User: A loop tryptophan lines this binding site, on a cyanobacterial gamma-glutamylcyclotransferase AIG2-like domain-containing protein.

The target is: MLDHMLALSMLQPSVYVFVYGTLKPGELAYDKICRPQVLTVDAAAVPGRLYHLPQGYPAITTEPGWVQGYRLGFPDATILTVLDEFEDCYPNRPEDSLYHRVAETVLTPDRHPLGTAWLYRMAPERVRQLQGRWLPQGCWSASRLS

The starting 68-residue minibinder is: QSSFSPEEISRAAVRRYLKLFAGMSRAELRETYEAVRPRAEGSDNPVARDTQQAMLDALEELLREAAD

Predicted complex (target, then binder):
């Protein structure tokens, strides 16, 4: 006999998002934006080059490299409306967008295919305009570093 | 491709934390501010320092507006 709480824990995600910055578990935006709806959390990685922006958040480009993060599973696509607004992503006005949302294969940290997820990338030109600094370790954390 | 000035880019980027906190009550804003403030002061990590300072700047603005 399943109660309501156990039945919810058996739901399958229908939308996945790769997060690598302020939306990661342990970062401030996760609890407000992701945690209310998130069903699954898996460590993940994607190809790309990770930058810290002095404005206080990260960006990834399609330049060569590896970025560590998490693949978050959500029950439906309504999370994408929330995330698009948070990321200043306007599909009908890409020239006005800060980030662009794309669907890509994401990998485990050991670089085996994990599945498809949405993620937010920034153009290299925009990263330069925002004075981005490359993070060669491929990890961004604002909460604590040793 | 982009024609934004550095000032316009900076303002758009700062808006992110204003959006993150905009739905919070005055009590929630104050709690968050006090949680972030000590970490920003003590950090020697530029990622943490820049991020926590941007959060503090947004929280200070929202707290000032809520007091009015």
């Amino acid at each position: 006999m399943l109660d309501h709480m156990l039945a919810l824990s058996m739901l399958q995600p229908s939308v996945y998002v790769f997060v690598y910055g302020t939306l990661k578990p342990g970062e401030l935006a996760y609890d407000k934006i992701c945690r209310p709806q998130v069903l699954t959390v898996d460590a993940a990685a994607v190809p790309g080059r990770l930058y810290h922006l002095p404005q206080g958040y990260p960006a990834i480009t399609t330049e060569p490299g590896w970025v560590q993060g998490y693949r978050l599973g959500f029950p439906d696509a309504t999370i994408l409306t929330v995330l698009d607004e948070f990321e200043d992503c306007y599909p009908n006005r890409p020239e006005d967008s800060l980030y662009h949302r794309v669907a890509e294969t994401v990998l485990t940290p050991d670089r085996h295919p994990l599945g498809t997820a949405w993620l937010y990338r920034m153009a290299p030109e925009r990263v330069r305009q925002l004075q981005g600094r490359w993070l060669p370790q491929g990890c961004w954390s604002a909460s604590r570093l040793s | 491709q982009s024609s934004f000035s550095p000032e316009e880019i900076s303002r758009a980027a700062v808006r992110r934390y204003l959006k993150l906190f905009a739905g919070m009550s005055r009590a929630e804003l104050r709690e968050t501010y006090e949680a972030v403030r000590p970490r920003a002061e003590g950090s020697d990590n530029p990622v943490a320092r820049d991020t926590q300072q941007a959060m503090l700047d947004a929280l200070e603005e929202l707290l000032r507006e809520a007091a009015d």

How do they meet?

Reply: The binder's helix 3 lies against that tryptophan, target W140, while helix 1 reaches target L28, F86 and the acidic E87 and D88. Every structure and binding verdict here comes from modelling, not measurement.

User: Mutations are always in the binder. What does Y17F do? Y17 rests on target G56 and hydrogen-bonds to its backbone.

Reply: Predicted binding is about the same, so the start remains the running best. F17 touches target G56 and L28, while binder F21 leaves L28. The hydroxyl seems dispensable.

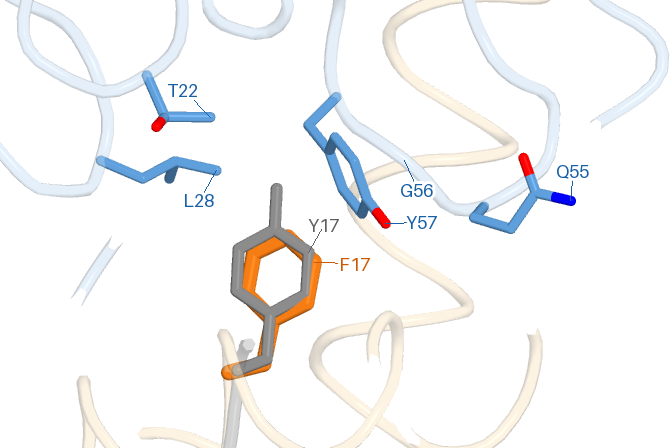
Y17F near target L28 and G56, with the old side chain gray, the new one orange and target residues blue. These views use one predicted model apiece and draw its polar contacts as dashes; some don't hold up in repeat predictions, and the text doesn't count them.

User: What about A22V with Q52K? The old residues only graze target K32 and A142, respectively.

Reply: This candidate is predicted to bind far worse. The model cannot place it reliably, so no contacts explain why.

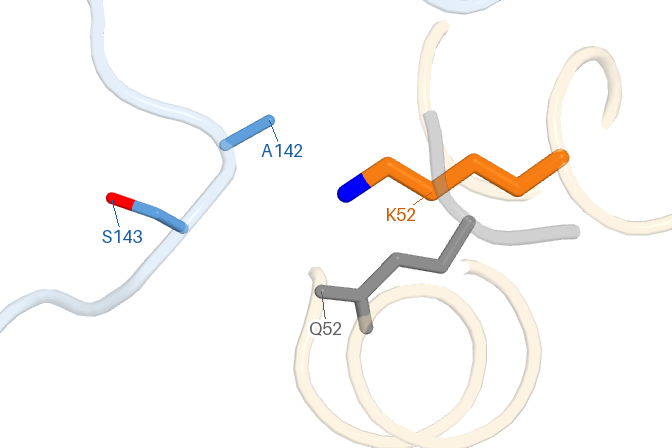
Q52K, laid onto the earlier pose, near target A142 and S143.

User: And K19N? K19 forms a salt bridge with target D88, lies against F86 and hydrogen-bonds to the E85 and F86 backbones.

Reply: The calculation disfavors it. N19 merely brushes target K32. Asparagine probably lacks the reach and positive charge this acidic patch calls for.

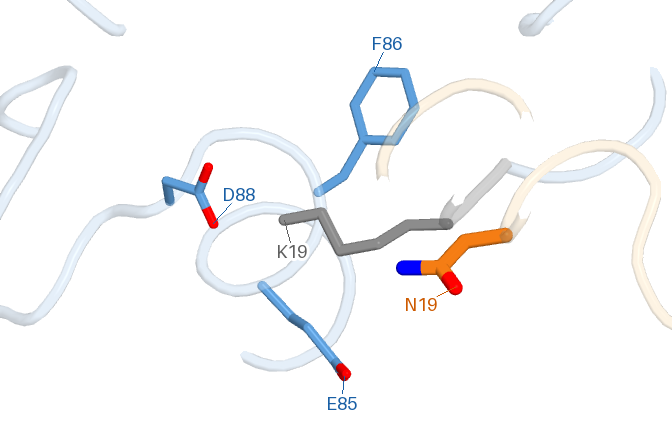
K19N beside target E85, F86 and D88.

User: M55 leans on target L28. How does M55Y fare?

Reply: The modelled interface improves, making this the running best. Y55 still meets L28. Binder Y17 gains target T22 and binder S43 gains target L145, although some contacts go, including binder D50's salt bridge to target R133. The larger ring may settle the binder a little differently.

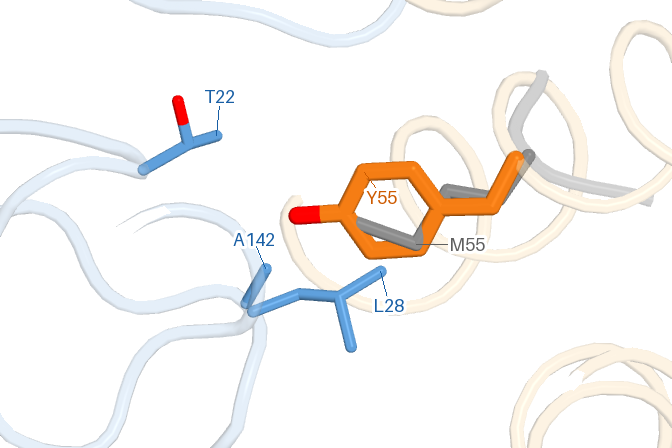
M55Y with target T22, L28 and A142.

User: Next are R16K, S43T, N45S and Q52F. R16 lies on target Y57 and F86 and pairs with E87. S43 and N45 hold target L145, and Q52 hydrogen-bonds to the target's A142 backbone.

Reply: The prediction hardly moves, and the mutations are not kept. K16 preserves arginine's partners, F52 rests on A142, and T43 and S45 only skim target S146. New contacts from binder Y17 to target Y57 and F86 may offset the loosened loop.

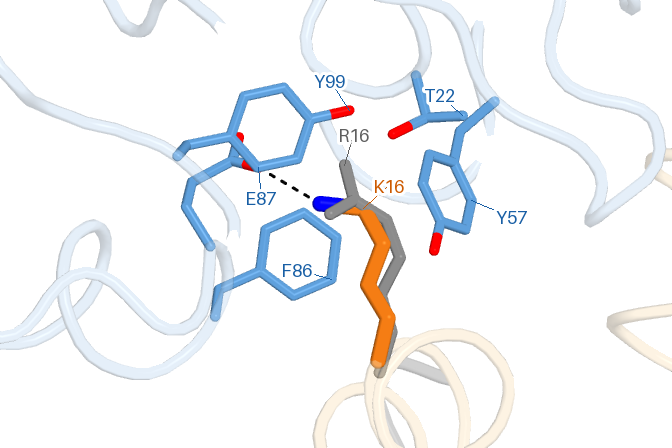
R16K among target Y57, F86 and E87.

User: What of R16Q, A48D, D50Q and Y55F? R16 pairs with target E87, A48 touches target A142 and L145, D50 hydrogen-bonds to target H52, and Y55 meets target L28.

Reply: That is a large predicted loss, with no dependable binding arrangement. Removing a salt bridge or putting charge against nonpolar residues could hurt, but the causes cannot be separated.

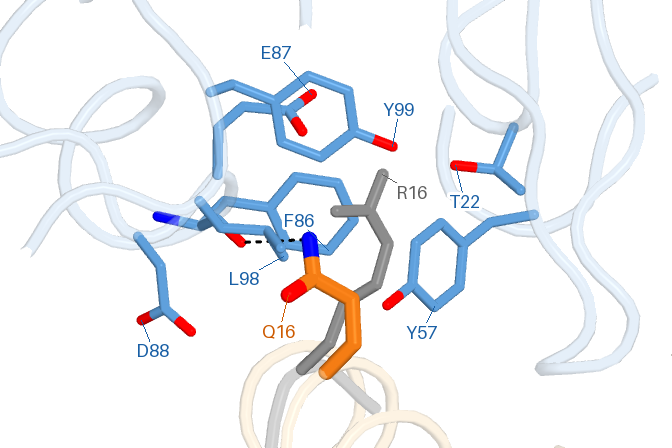
R16Q near target Y57, F86 and E87.

User: L20 nestles against target A29, K32 and I33. What happens with L20Q?

Reply: The modelled interaction gets much weaker. Q20 stays in place and even hydrogen-bonds to the target's L28 backbone, while binder F21 loses L28. That bond probably cannot repay burying a polar amide among greasy side chains.

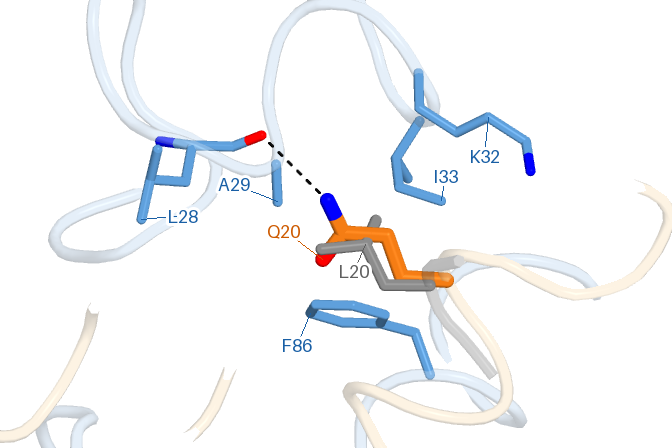
L20Q amid target L28, A29, K32, I33 and F86.

User: How about A22S with Y55F? A22 grazes target K32, and Y55 sits on target L28.

Reply: The pair is strongly disfavored by the calculation. Both new residues keep those contacts, yet binder S43 and N45 stop packing against target L145. The local contacts do not explain so large a drop, and neither mutation is isolated.

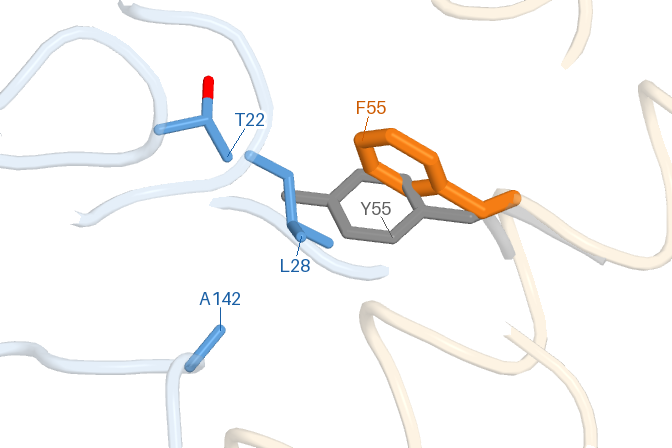
Y55F with target T22, L28 and A142.

User: And A12M with V47I? A12 hardly reaches target D88, while V47 lies against target H52 and W140.

Reply: Together they give a predicted gain and become the running best. M12 reaches target L130, I47 adds target L135, and binder F4 shifts toward target Q129 and L130. Longer nonpolar side chains plausibly fill spare room, though either could be responsible.

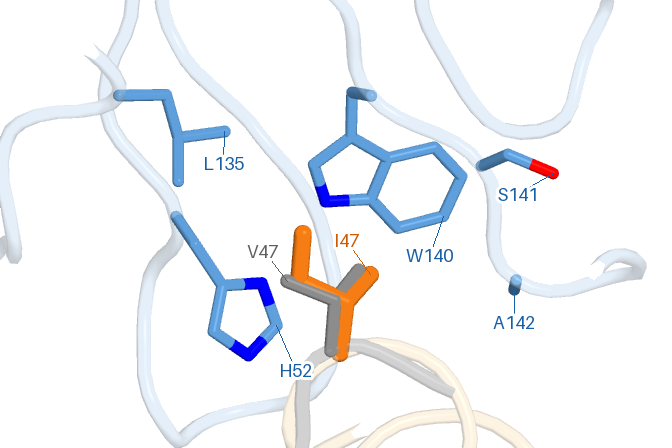
V47I against target H52, L135 and W140.

User: What do R16F and F21W do? R16 bridges to target E87 beside Y57 and F86, and F21 touches target L28.

Reply: Predicted binding is far worse. The binder docks differently: F16 retains the aromatic neighbors without the salt bridge, and W21 scarcely reaches L28. Lost charge, added bulk or both may be the cause.

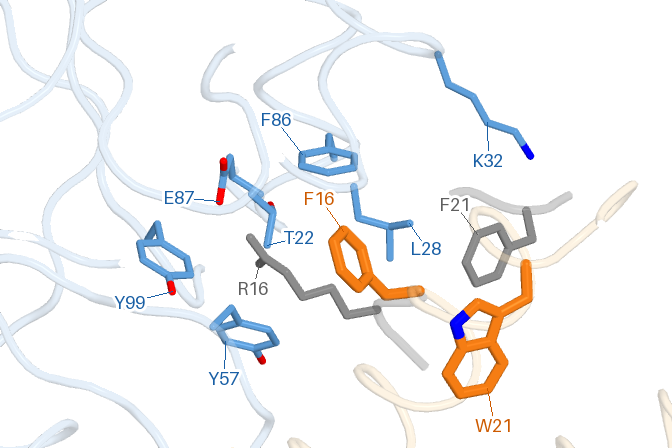
R16F and F21W with target L28, Y57, F86 and E87.

User: Then R15Y and S43M? R15 pairs with target D88, and S43 touches target L145 and hydrogen-bonds to its backbone.

Reply: The modelled interface deteriorates. Y15 only brushes D88, and M43 finds no lasting partner. Each gives up a polar link, which probably contributes.

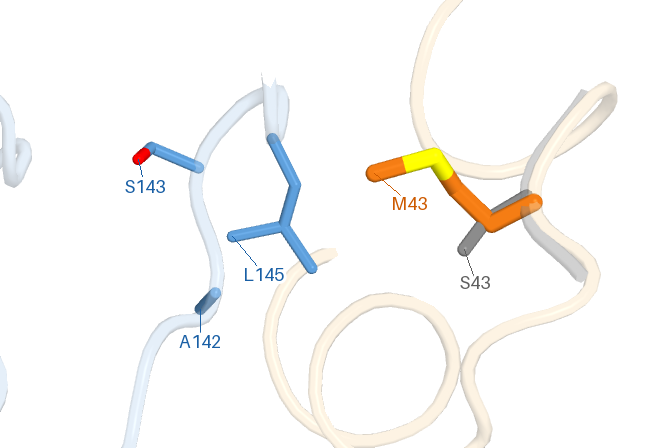
S43M near target A142, S143 and L145.

User: Consider Y17F, A22R, D50N and A54M. On the target, Y17 contacts T22 and G56, D50 hydrogen-bonds to H52, and A22 and A54 skim K32 and Q55, respectively.

Reply: This candidate is predicted to bind better and takes over as the running best. F17 lies on target T22, G56 and Y57, and M54 packs against Q55. N50 keeps H52 and adds a hydrogen bond to the target's P54 backbone, something its amide can donate and a charged aspartate cannot. R22 stays peripheral. Closer coverage of target P54 through Y57 may explain the gain, but no single mutation can be credited.

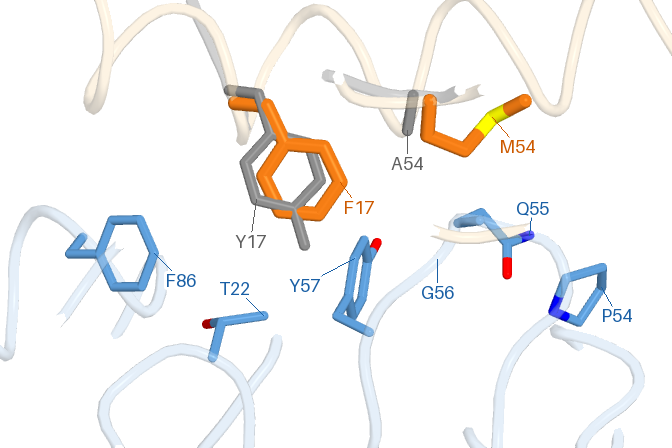
Y17F and A54M around target T22, Q55, G56 and Y57.

User: What about F4Y, I9A, M12E and R22S? F4 touches target L130, I9 and M12 touch target Q55, and R22 grazes target K32 and E85.

Reply: The result is a predicted loss. Y4 barely reaches L130, A9 keeps Q55 but loses target P54, and E12 has no stable contact. S22's backbone bonds to K32, while binder F17 leaves target T22 and G56. Thinner nonpolar packing is a likely reason.

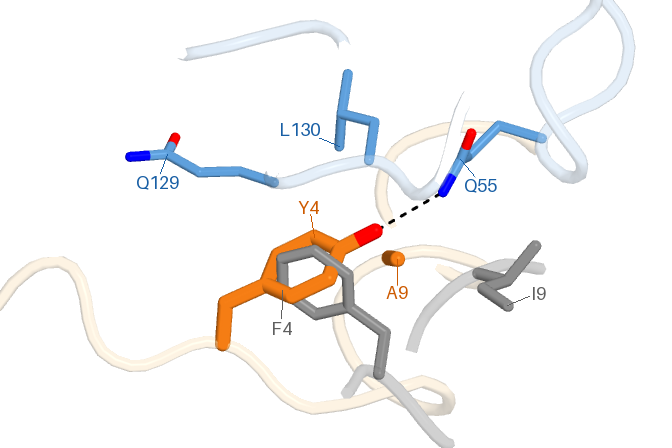
F4Y and I9A near target Q55, Q129 and L130, with the old binder laid onto the new pose.

User: And R16K, V36I, R39A and Y55F? R16 pairs with target E87, V36 skims target L28, R39 rests on target L145, and Y55 on L28.

Reply: The calculation disfavors this set heavily. The binder shifts: K16 keeps its salt bridge, but I36 and A39 make no sustained contact and F55 leaves L28. Y55F has now accompanied a large predicted loss each time, which casts suspicion on it, though it never appears alone.

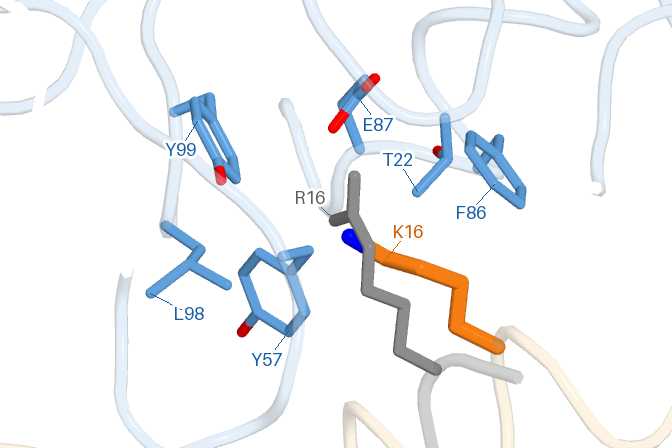
R16K with target Y57, F86 and E87.

User: How do F4Y, F21Y, R22H and T51W fare? F4 meets target L130, F21 meets target L28, and R22 grazes target K32 and E85. T51 fits against target G56, W140 and A142, hydrogen-bonding to the G56 backbone.

Reply: The modelled interaction becomes far weaker. W51 moves to target Q55 and G56, abandoning W140 and A142, and binder F17 loses its packing. Y4 adds target Q129, but Y21 and H22 contribute little. Tryptophan may be too large for threonine's niche, although the other mutations cloud that reading.

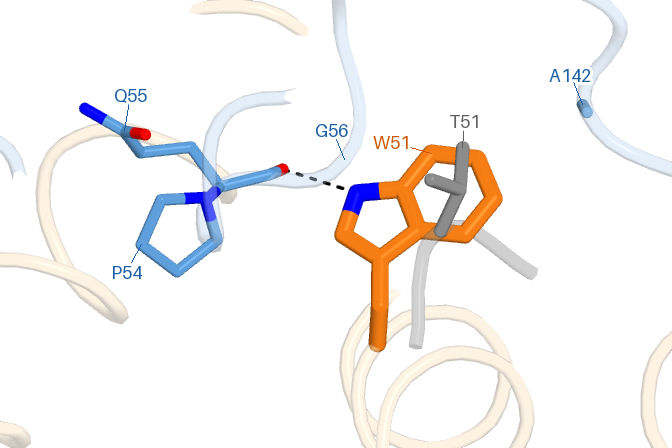
T51W near target Q55, G56 and A142, with the old binder laid onto the new pose.

User: What about R15H with R39E? R15 forms a salt bridge with target D88, and R39 lies on target L145.

Reply: Predicted binding is essentially level, so the running best stands. H15 hydrogen-bonds to D88 and E39 touches target R144, perhaps compensating as binder S43 and D44 release L145.

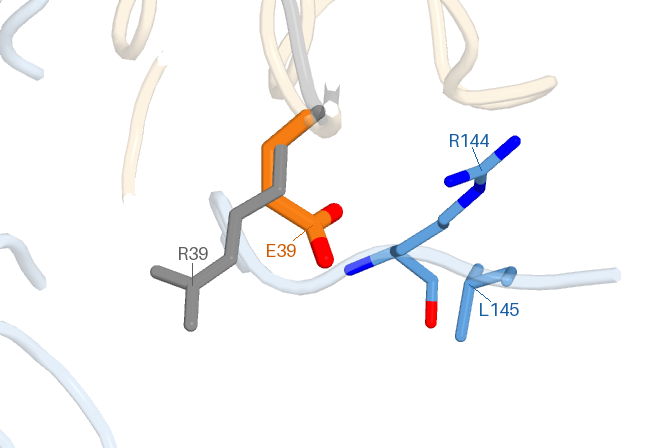
R39E beside target R144 and L145.

User: Which design is best overall?

Reply: The one carrying A12M, Y17F, A22R, V47I, D50N, A54M and M55Y, which is predicted to bind far better than the start, with a confidently modelled interface.

Its sequence is: QSSFSPEEISRMAVRRFLKLFRGMSRAELRETYEAVRPRAEGSDNPIARNTQQMYLDALEELLREAAD

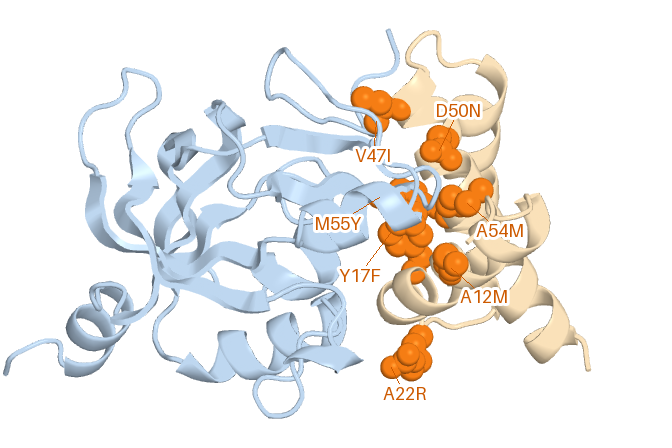
The final complex, with the target pale blue, the binder pale orange and side chains that differ from the start as orange spheres.

User: What does this target want from a binder?

Reply: The predictions favor nonpolar packing flanked by polar links. Single mutations give the clearest guidance: leucine at binder position 20 against target A29, I33 and F86, lysine at 19 toward target D88, and tyrosine at 55 on target L28. Position 17 accepts either phenylalanine or tyrosine over target G56.

Grouped mutations suggest, less firmly, a positive charge at binder position 16 for target E87 and a hydrogen-bond donor at 15 for target D88. They also point to isoleucine at 47 and a compact threonine at 51 against target W140, asparagine at 50 by target H52 and P54, and methionines at 12 and 54 on target Q55. The binder's 43 to 45 loop holds target L145, though some loosening is tolerated.

The calculations argue against a polar residue at 20 or a short, neutral one at 19. Removing the charge at 16, enlarging 21 or 51, and dropping the hydroxyl at 55 also look risky, but each appears only alongside other mutations.